The starting design was a 67-residue minibinder that laid its second and third helices against a largely helical face of an Asgard group L-2-amino-thiazoline-4-carboxylic acid hydrolase.

Target sequence: MTKPTADEVRKANMETLAAAHAVYVESMREFGGKEGLEKLGEANRIHGKELGEGAIEDGALRKGDLRSIYEFFEAAHPFFGFEIELLDVDEHSLRLKVHSCPWIETFKSKGAQENICQWVCKMDEGIGQAVNPDLEMTIPKCMMRGDDYCIYHWEES

Starting binder sequence: MKVISPEEARRLIEELREAARGNEELEEFVENLEAYFRFAFENGEPVRSRRINMKASDAKHLARLMR

A model of the two together, with the target as the first chain:
């Protein structure tokens, strides 16, 4: 029996959280179908909005300021090891490039479908909606779909 | 910067363990979070409250979805 290193403990913690997301999404797909996945996504979005509202209260996000969404993810993303780059931002639109996501390998190992981020990352849409309720988010590029990186795009509808 | 004390960490783990009851993945998450706390406190590393609270909130969210 060997003593874990700091990196191994952090990695295991993040991997188990990712595994829980993957298992739940794929179970919902199997037993709830499309409608079940849509309900799961909506629950994730509401959860994300609640997180975003809390972040505004403690000064980590700023209402009406789409750049603060980038700042929030860069500084305080709950899944340590996430590497992002701001592509562009204005009053109505924000694009982030994700170079590295610590969850991809875990999602694949749990047999997650290519579109898992569509459901899990509804939380990120919700966080944006705390800043501006008219924002909708898409993922034009996604590593789970075979792309080399992810792009998250929030846009006012 | 706000940090979590060992007493606060123990209370959080108790809360999360109850929330995670019956979910293998979430129970393993709680065990690994407790191991992280032990590692951090033994080595004098600060445990930042915001990062931990965000992970805990996500875990509680998932536990609620099982119900």
């Amino acid at each position: 029996m060997t003593k874990p290193t700091a990196d191994e403990v952090r990695k295991a913690n993040m991997e188990t959280l990712a595994a829980a997301h993957a298992v739940y999404v794929e179970s919902m797909r199997e037993f709830g179908g499309k409608e079940g996945l849509e309900k799961l996504g909506e629950a994730n979005r509401i959860h994300g909005k609640e997180l975003g509202e809390g972040a505004i209260e403690d000064g980590a996000l700023r209402k009406g300021d789409l750049r603060s969404i980038y700042e929030f993810f860069e500084a305080a993303h709950p899944f340590f090891g996430f590497e992002i780059e701001l592509l562009d931002v204005d009053e109505h639109s924000l694009r982030l490039k994700v170079h590295s996501c610590p969850w991809i390998e875990t999602f694949k190992s749990k047999g997650a479908q290519e579109n898992i981020c569509q459901w899990v990352c509804k939380m990120d849409e919700g966080i944006g909606q705390a800043v501006n309720p008219d924002l909708e988010m898409t993922i034009p590029k996604c590593m789970m779909r075979g792309d080399d990186y992810c792009i998250y795009h929030w846009e006012e509808s | 910067m706000k940090v979590i004390s060992p007493e606060e960490a123990r209370r959080l783990i108790e809360e999360l363990r109850e929330a995670a009851r019956g979910n293998e993945e979430l129970e393993e998450f709680v065990e690994n979070l407790e191991a992280y706390f032990r590692f951090a406190f033994e080595n004098g590393e600060p445990v930042r409250s915001r990062r931990i609270n965000m992970k805990a909130s996500d875990a509680k969210h998932l536990a609620r979805l099982m119900r």

All structures here were predicted, and every verdict on binding was computed from them rather than measured.

Binder helix 2, from Glu25 to Phe39, ran along the target from Val23 back to Thr5. On helix 3, Lys55, Asp58 and His61 formed hydrogen bonds with target Asn13, His21 and Asn44, respectively, while Leu65 and Met66 rested on target Tyr24. Each step made substitutions in the best design so far and was judged against it.

The first step was Arg50Lys, at a helix 3 arginine that grazed target Asp58, Ala60 and Ala76. It was predicted to diminish binding sharply and was discarded. The variant could not be placed reliably on the target, so no contacts explained the cost of this charge-conserving change.

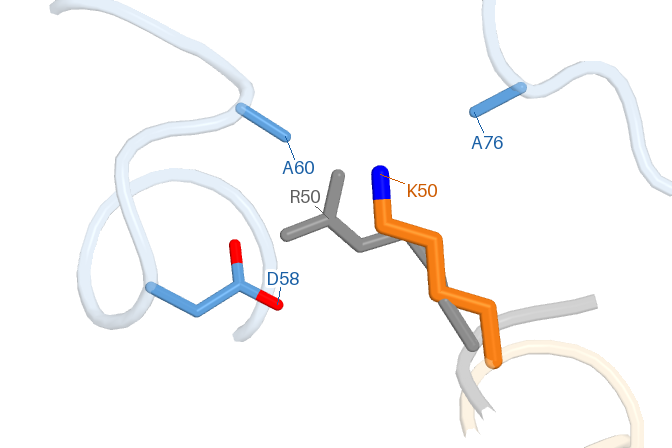
Arg50Lys is overlaid on the earlier pose, with the old side chain gray, the new one orange, and target Asp58, Ala60 and Ala76 blue. Throughout, dashed lines are the polar contacts of just the one model drawn; a bond that most other predictions lack is treated as absent in the text.

Leu33Met+Met54Leu changed a helix 2 leucine lying against target Asn13 and a helix 3 methionine lying against target Phe72. Predicted binding fell steeply, and the pair was dropped. No dependable arrangement emerged. Preserving hydrophobic character was apparently not enough, although neither substitution could be blamed individually.

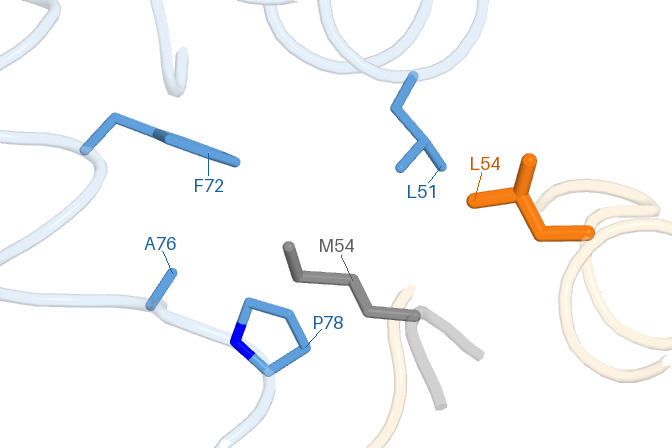
Met54Leu is overlaid on the earlier pose beside target Leu51, Phe72, Ala76 and Pro78.

In Leu33Ile+Arg51Met, the leucine on target Asn13 was replaced along with a helix 3 arginine that brushed target Phe80. The pair was predicted to diminish binding greatly and was set aside. The binder's position became uncertain, and the effect of branching near the backbone could not be separated from that of removing a charge.

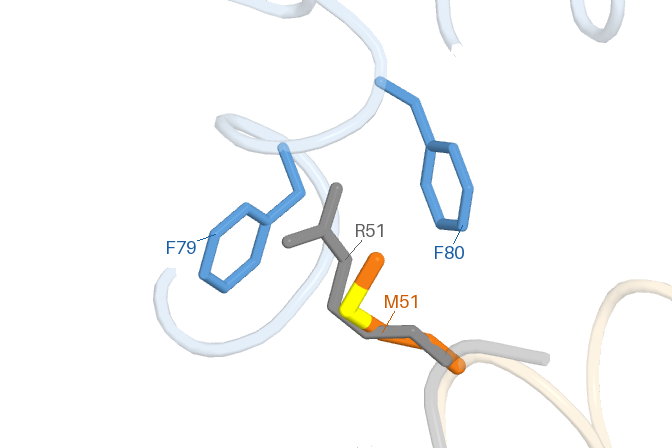
Arg51Met is shown with target Phe79 and Phe80.

Glu28Leu+Leu33Ile altered helix 2 where it met target Thr16 and Asn13. Computed binding was far weaker, so the starting design stood. Again the complex was poorly defined. Every variant that replaced binder Leu33 had fared badly, suggesting that its shape mattered, but each had carried another substitution too.

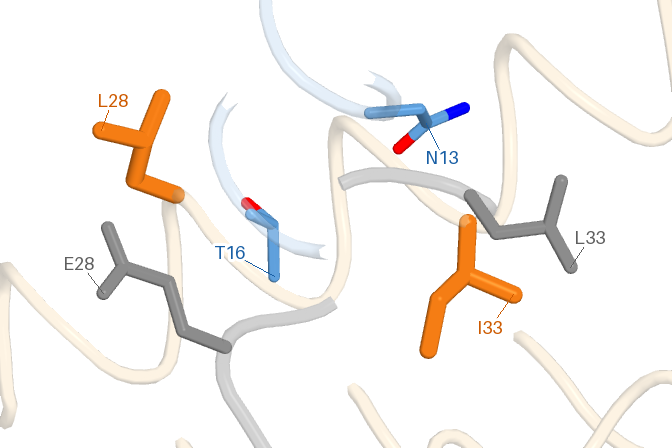
Glu28Leu+Leu33Ile is shown with target Asn13 and Thr16.

Leu26Met lengthened the helix 2 side chain that sat on target Ala20. This was predicted to diminish binding severely and was not kept. A compact leucine may suit the close approach to an alanine, though there was no trustworthy pose in which to check this.

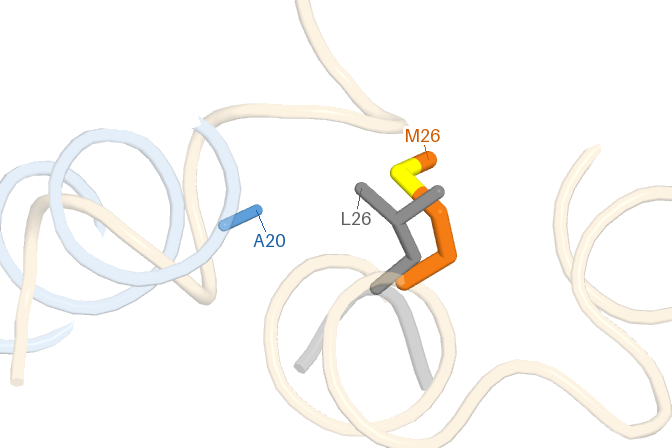
Leu26Met is overlaid on the earlier pose next to target Ala20.

Tyr36Trp enlarged the helix 2 ring that lay across target Val9 and Arg10. A large loss of predicted binding followed, and tyrosine stayed. The variant found no convincing placement, leaving the added bulk and the missing hydroxyl as possible causes.

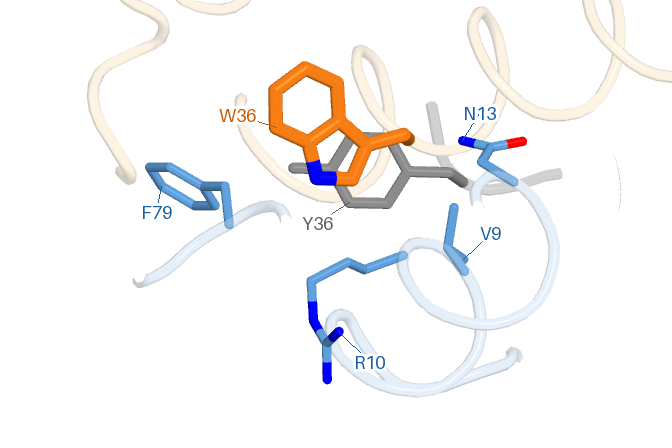
Tyr36Trp is shown among target Val9, Arg10, Asn13 and Phe79.

Phe39Leu replaced a ring farther along helix 2 that touched target Thr5 and Ala6. The substitution was predicted to boost binding and was carried forward. Leucine settled against target Ala6 and Val9, binder Tyr36 shifted from target Val9 to Ala6, and binder Lys55 reached target Phe79. The smaller aliphatic side chain probably fitted these small nonpolar residues more comfortably.

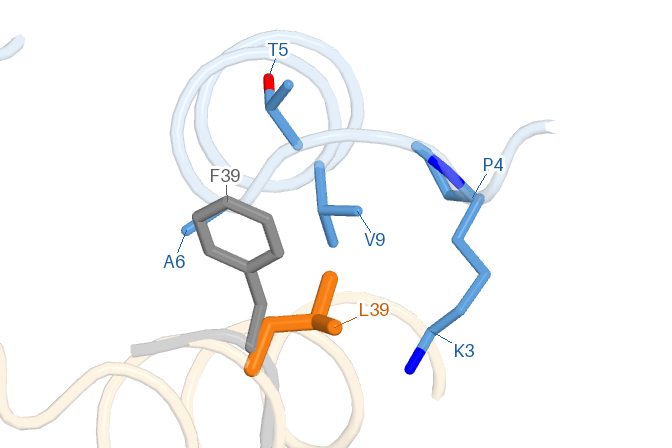
Phe39Leu is shown with target Lys3, Pro4, Thr5, Ala6 and Val9.

Glu45Trp+Ser57Thr changed a loop glutamate in faint contact with target Ala6 and a helix 3 serine that skimmed target His47 and Leu51. Together they were predicted to diminish binding markedly, and both were rejected. With no reliable model of the complex, the cause remained unclear, but lightly contacting residues were evidently not always free to vary.

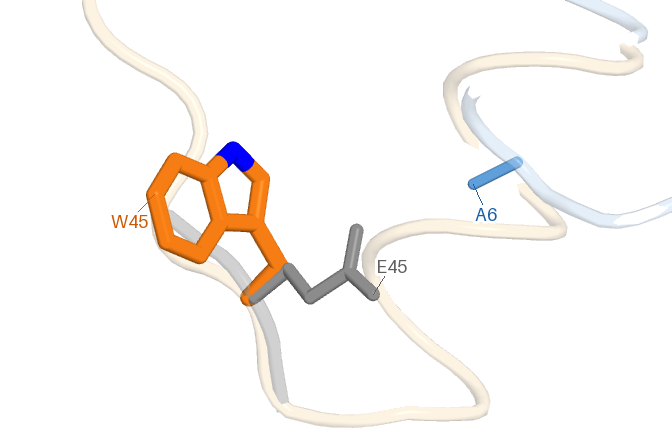
Glu45Trp is overlaid on the earlier pose near target Ala6.

Met54Ile acted on the methionine that now spanned target Phe72 and Phe80. Predicted binding declined, and methionine was retained. Isoleucine held target Phe72 but lost Phe80. Although binder Arg51 gained contact with target Ala76, binder Phe29 and Lys55 lost their hydrogen bonds to target Asn13, and Lys55 also left target Phe79. A short, branched side chain may have been unable to reach between the rings as a flexible one did.

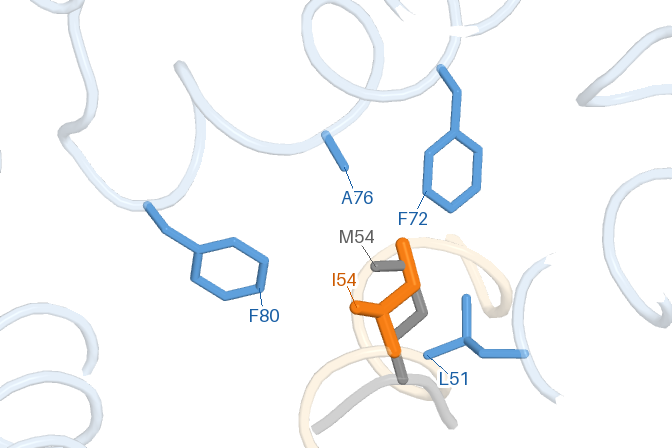
Met54Ile is shown with target Leu51, Phe72, Ala76 and Phe80.

Asn32Met+Lys55Ile replaced a helix 2 asparagine touching target Asn13 and the helix 3 lysine that hydrogen-bonded to that residue while lying against target Met14, Phe79 and Phe80. The pair was predicted to boost binding and joined Phe39Leu in the best design so far. Met32 covered target Val9, Ala12 and Asn13, and Ile55 met target Leu17 and Phe80. Target Asn13 lost its hydrogen bonds with binder residues 29 and 55 and its contact with binder Leu33. Broader nonpolar packing, or removal of a charge from greasy surroundings, may have outweighed those losses, but the credit could not be divided.

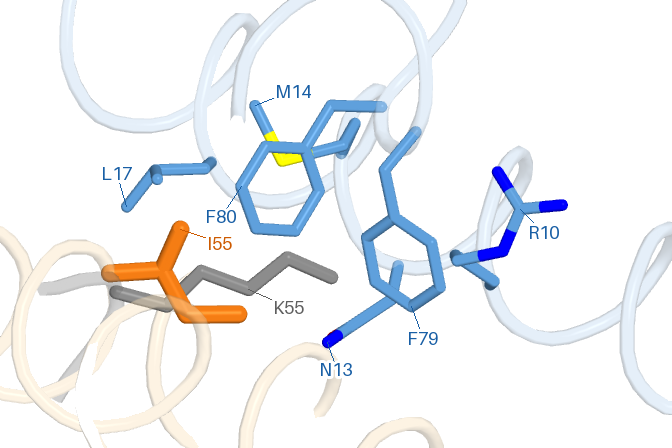
Lys55Ile is shown among target Arg10, Asn13, Met14, Leu17, Phe79 and Phe80.

Tyr36Trp+Leu62Phe enlarged both the tyrosine on target Ala6 and Arg10 and a helix 3 leucine on target His21. Computed binding dropped heavily, and neither was adopted. Trp36 added contacts with target Val9 and Phe79, and Phe62 added target Tyr24, while binder Leu39 came off target Ala6. Wider contact therefore did not ensure a better fit. Since the tryptophan had also fared poorly alone, it was the likelier cause.

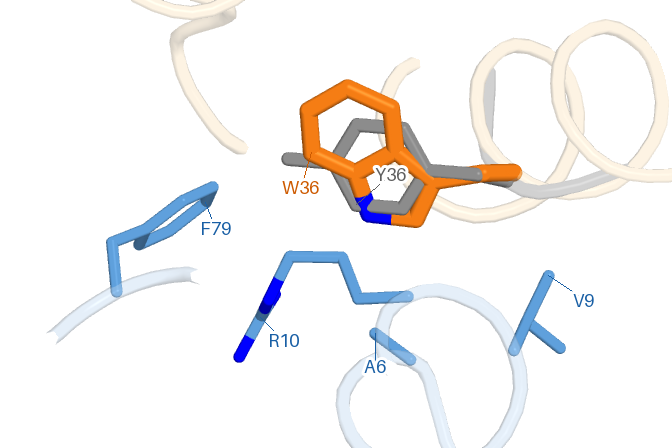
Tyr36Trp is shown with target Ala6, Val9, Arg10 and Phe79.

Next came Glu25Phe+Asp58Glu. On helix 2, Glu25 had lain along target Ala19, Ala20 and Val23 and formed a salt bridge with target Lys110. On helix 3, Asp58 had hydrogen-bonded to target His21 and touched target Leu17 and Met123. The pair was predicted to diminish binding and was discarded. Phe25 kept the packing without the salt bridge, and Glu58 kept the hydrogen bond but lost target Leu17. Target Val9 also passed from binder Leu39 to Tyr36. Either the missing charge pair or the longer acid could have been responsible.

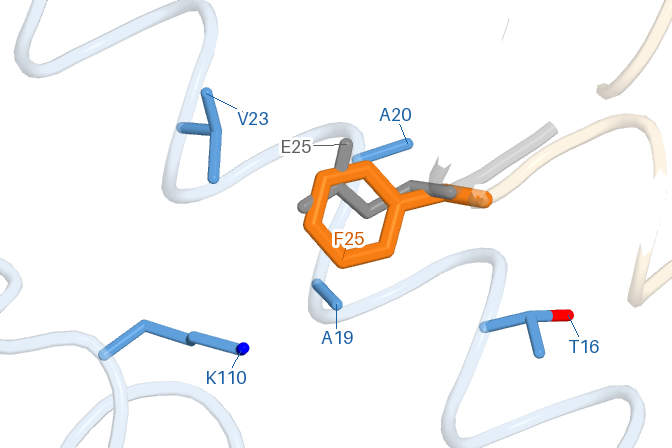
Glu25Phe is shown with target Thr16, Ala19, Ala20, Val23 and Lys110.

Met32Phe+Leu39Phe put rings in place of the methionine on target Val9, Ala12 and Asn13 and the leucine on target Ala6 and Val9. Predicted binding was about the same, so the aliphatic residues remained. Phe32 traded target Val9 for Thr16, Phe39 touched only target Ala6, and binder Tyr36 left that alanine. Given the earlier advantage of Leu39, the two substitutions may have offset each other.

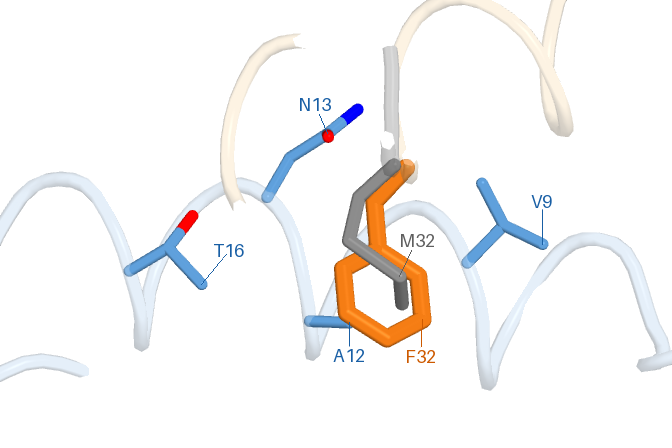
Met32Phe is shown with target Val9, Ala12, Asn13 and Thr16.

Leu65Trp changed a residue near the end of helix 3 that rested on target Tyr24 and made a backbone hydrogen bond to it. The substitution left computed binding essentially unchanged and was not taken up. Tryptophan spread over target Tyr24, Met28, Lys39, Leu40 and Ala43, and binder Phe29 and Leu33 restored their lost interactions with target Asn13. The hydrogen bond to target Tyr24 disappeared, however, perhaps cancelling these gains.

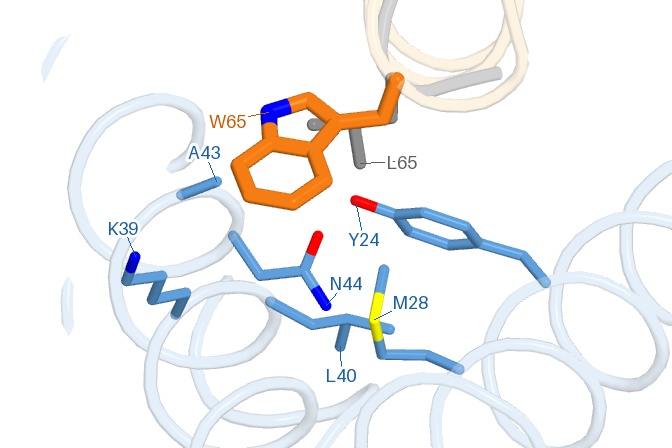
Leu65Trp is shown among target Tyr24, Met28, Lys39, Leu40, Ala43 and Asn44.

Leu26Arg placed a charge where leucine had covered target Ala20. It was predicted to diminish binding drastically, and leucine was kept. Arginine only grazed target Ala20 and Tyr24, and neighbouring binder Glu25 lost its packing on target Ala19, Ala20 and Val23. Together with the methionine result, this suggested that longer side chains, charged or not, seated this end of helix 2 poorly.

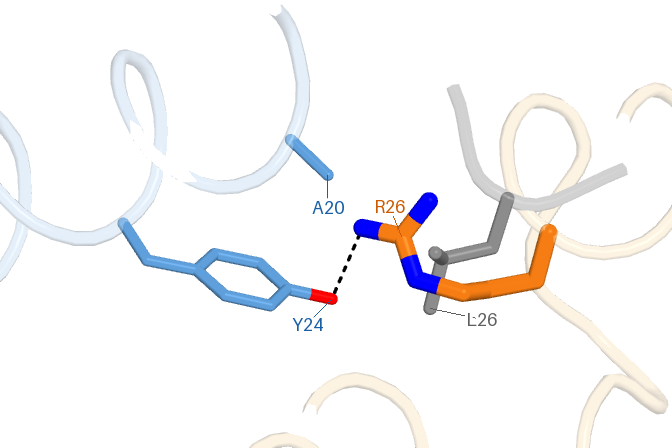
Leu26Arg is shown with target Ala20 and Tyr24.

Met54Gln substituted a polar side chain of similar length for the methionine on target Phe72 and Phe80. Predicted binding held steady, and methionine stayed. Glutamine touched target Leu51 and Phe80. Elsewhere, binder Leu33 and Ile55 gained target Asn13 and Met14, respectively, and binder Met32 lost target Val9. Set beside the isoleucine result, this implied that an unbranched reach mattered more here than strict hydrophobicity.

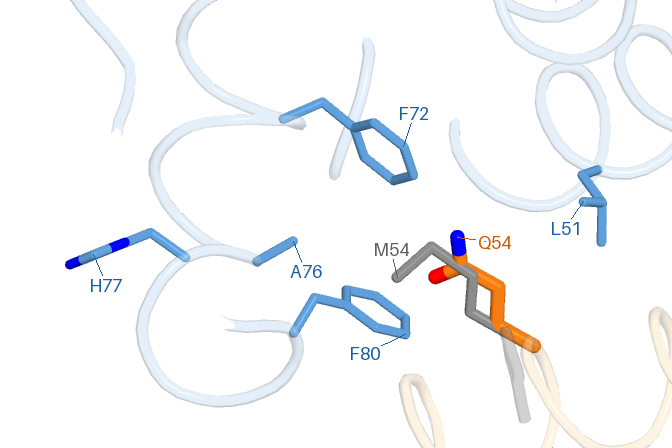
Met54Gln is shown with target Leu51, Phe72, Ala76, His77 and Phe80.

Arg51Ile replaced an arginine that by now lay on target Ala76 and Phe79 and hydrogen-bonded to the backbone of target Ala75. The change was predicted to boost binding and was carried forward. Isoleucine preserved the packing without the hydrogen bond. Binder Phe29 regained its backbone hydrogen bond to target Asn13, binder Leu33 returned to that residue, and binder Met54 reached target Leu51. In exchange, binder Met32 left target Val9, and binder Ile55 and Asp58 left target Leu17. A compact, uncharged side chain probably suited this nonpolar patch better. The earlier methionine here had been paired with Leu33Ile and so was no clean test of hydrophobicity.

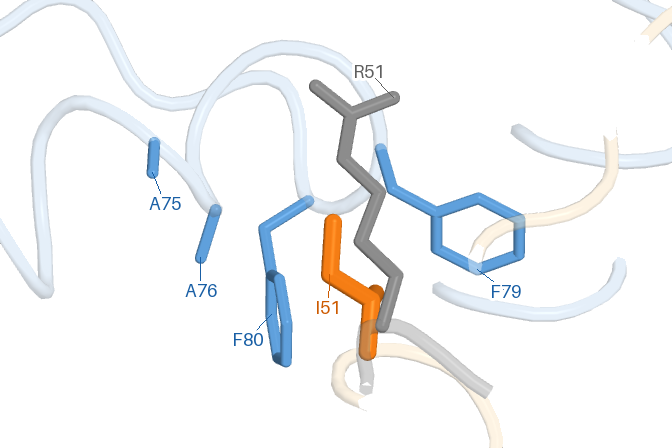
Arg51Ile is shown with target Ala75, Ala76, Phe79 and Phe80.

Glu28Lys reversed the charge of the helix 2 residue beside target Thr16. There was little difference in predicted binding, and glutamate was retained. Lysine made the same contact, which presumably depended on the side chain's carbon stem more than on its charged tip.

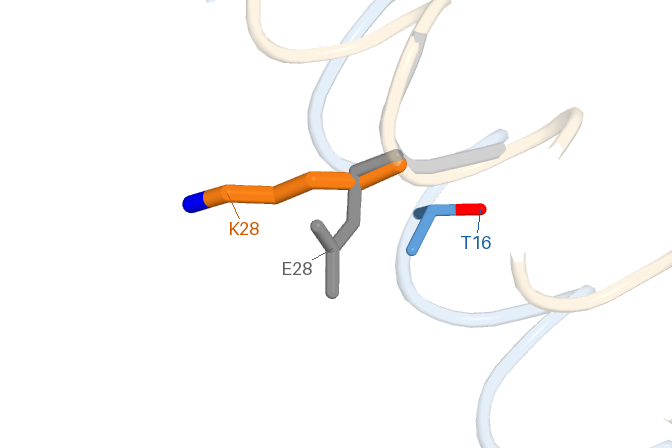
Glu28Lys is shown next to target Thr16.

Met66Thr shortened a helix 3 side chain that leaned on target Tyr24. Binding was predicted to stay much as it was, and the substitution was not adopted. Threonine still touched the ring, suggesting that the full length of methionine was unnecessary there.

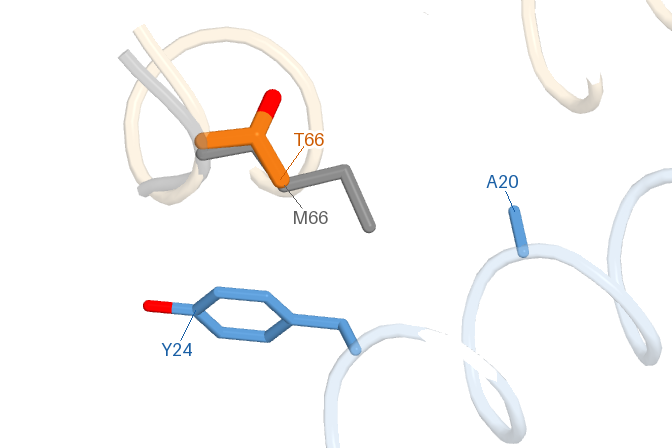
Met66Thr is shown with target Ala20 and Tyr24.

The best design overall carried Asn32Met+Phe39Leu+Arg51Ile+Lys55Ile. It was predicted to bind far better than the starting design, and its interface was modelled with confidence.

Final binder sequence: MKVISPEEARRLIEELREAARGNEELEEFVEMLEAYFRLAFENGEPVRSRIINMIASDAKHLARLMR

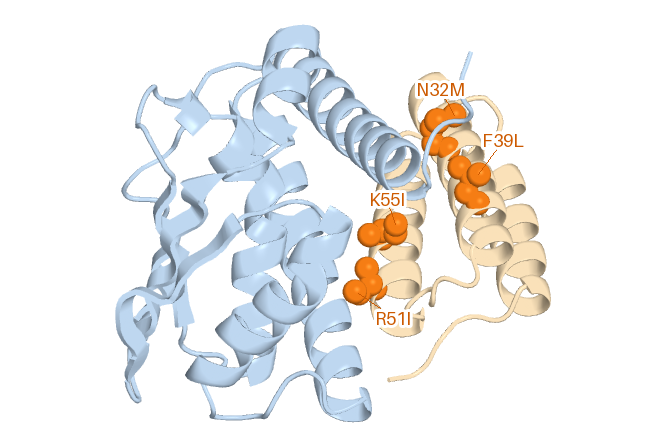
The final complex is shown with the target pale blue, the binder pale orange, and the side chains that differ from the start as orange spheres.

Against this target, the predictions favored a binder with aliphatic side chains on two largely nonpolar surfaces. On helix 3, Ile51 and Ile55 took the place of positive charges at the patch formed by target Met14, Ala76, Phe79 and Phe80, while position 54 did best with a long, unbranched methionine or glutamine. On helix 2, Leu39 suited target Ala6 and Val9, and Met32 lay over target Ala12 and Asn13, although Met32 and Ile55 had been introduced only as a pair.

The predictions also favored keeping binder Leu26 on target Ala20, Tyr36 on target Arg10 and, less certainly, Leu33 on target Asn13 and the acids Glu25 and Asp58. Hydrogen bonds from binder Phe29, Asp58, His61 and Leu65 to target Asn13, His21, Asn44 and Tyr24, respectively, completed the interface. Binder positions 28, 65 and 66 tolerated lysine, tryptophan and threonine, in that order, without benefit. The changes to avoid were longer side chains at 26, tryptophan at 36, lysine at 50 and isoleucine at 54, and no step that introduced a larger aromatic side chain was predicted to boost binding.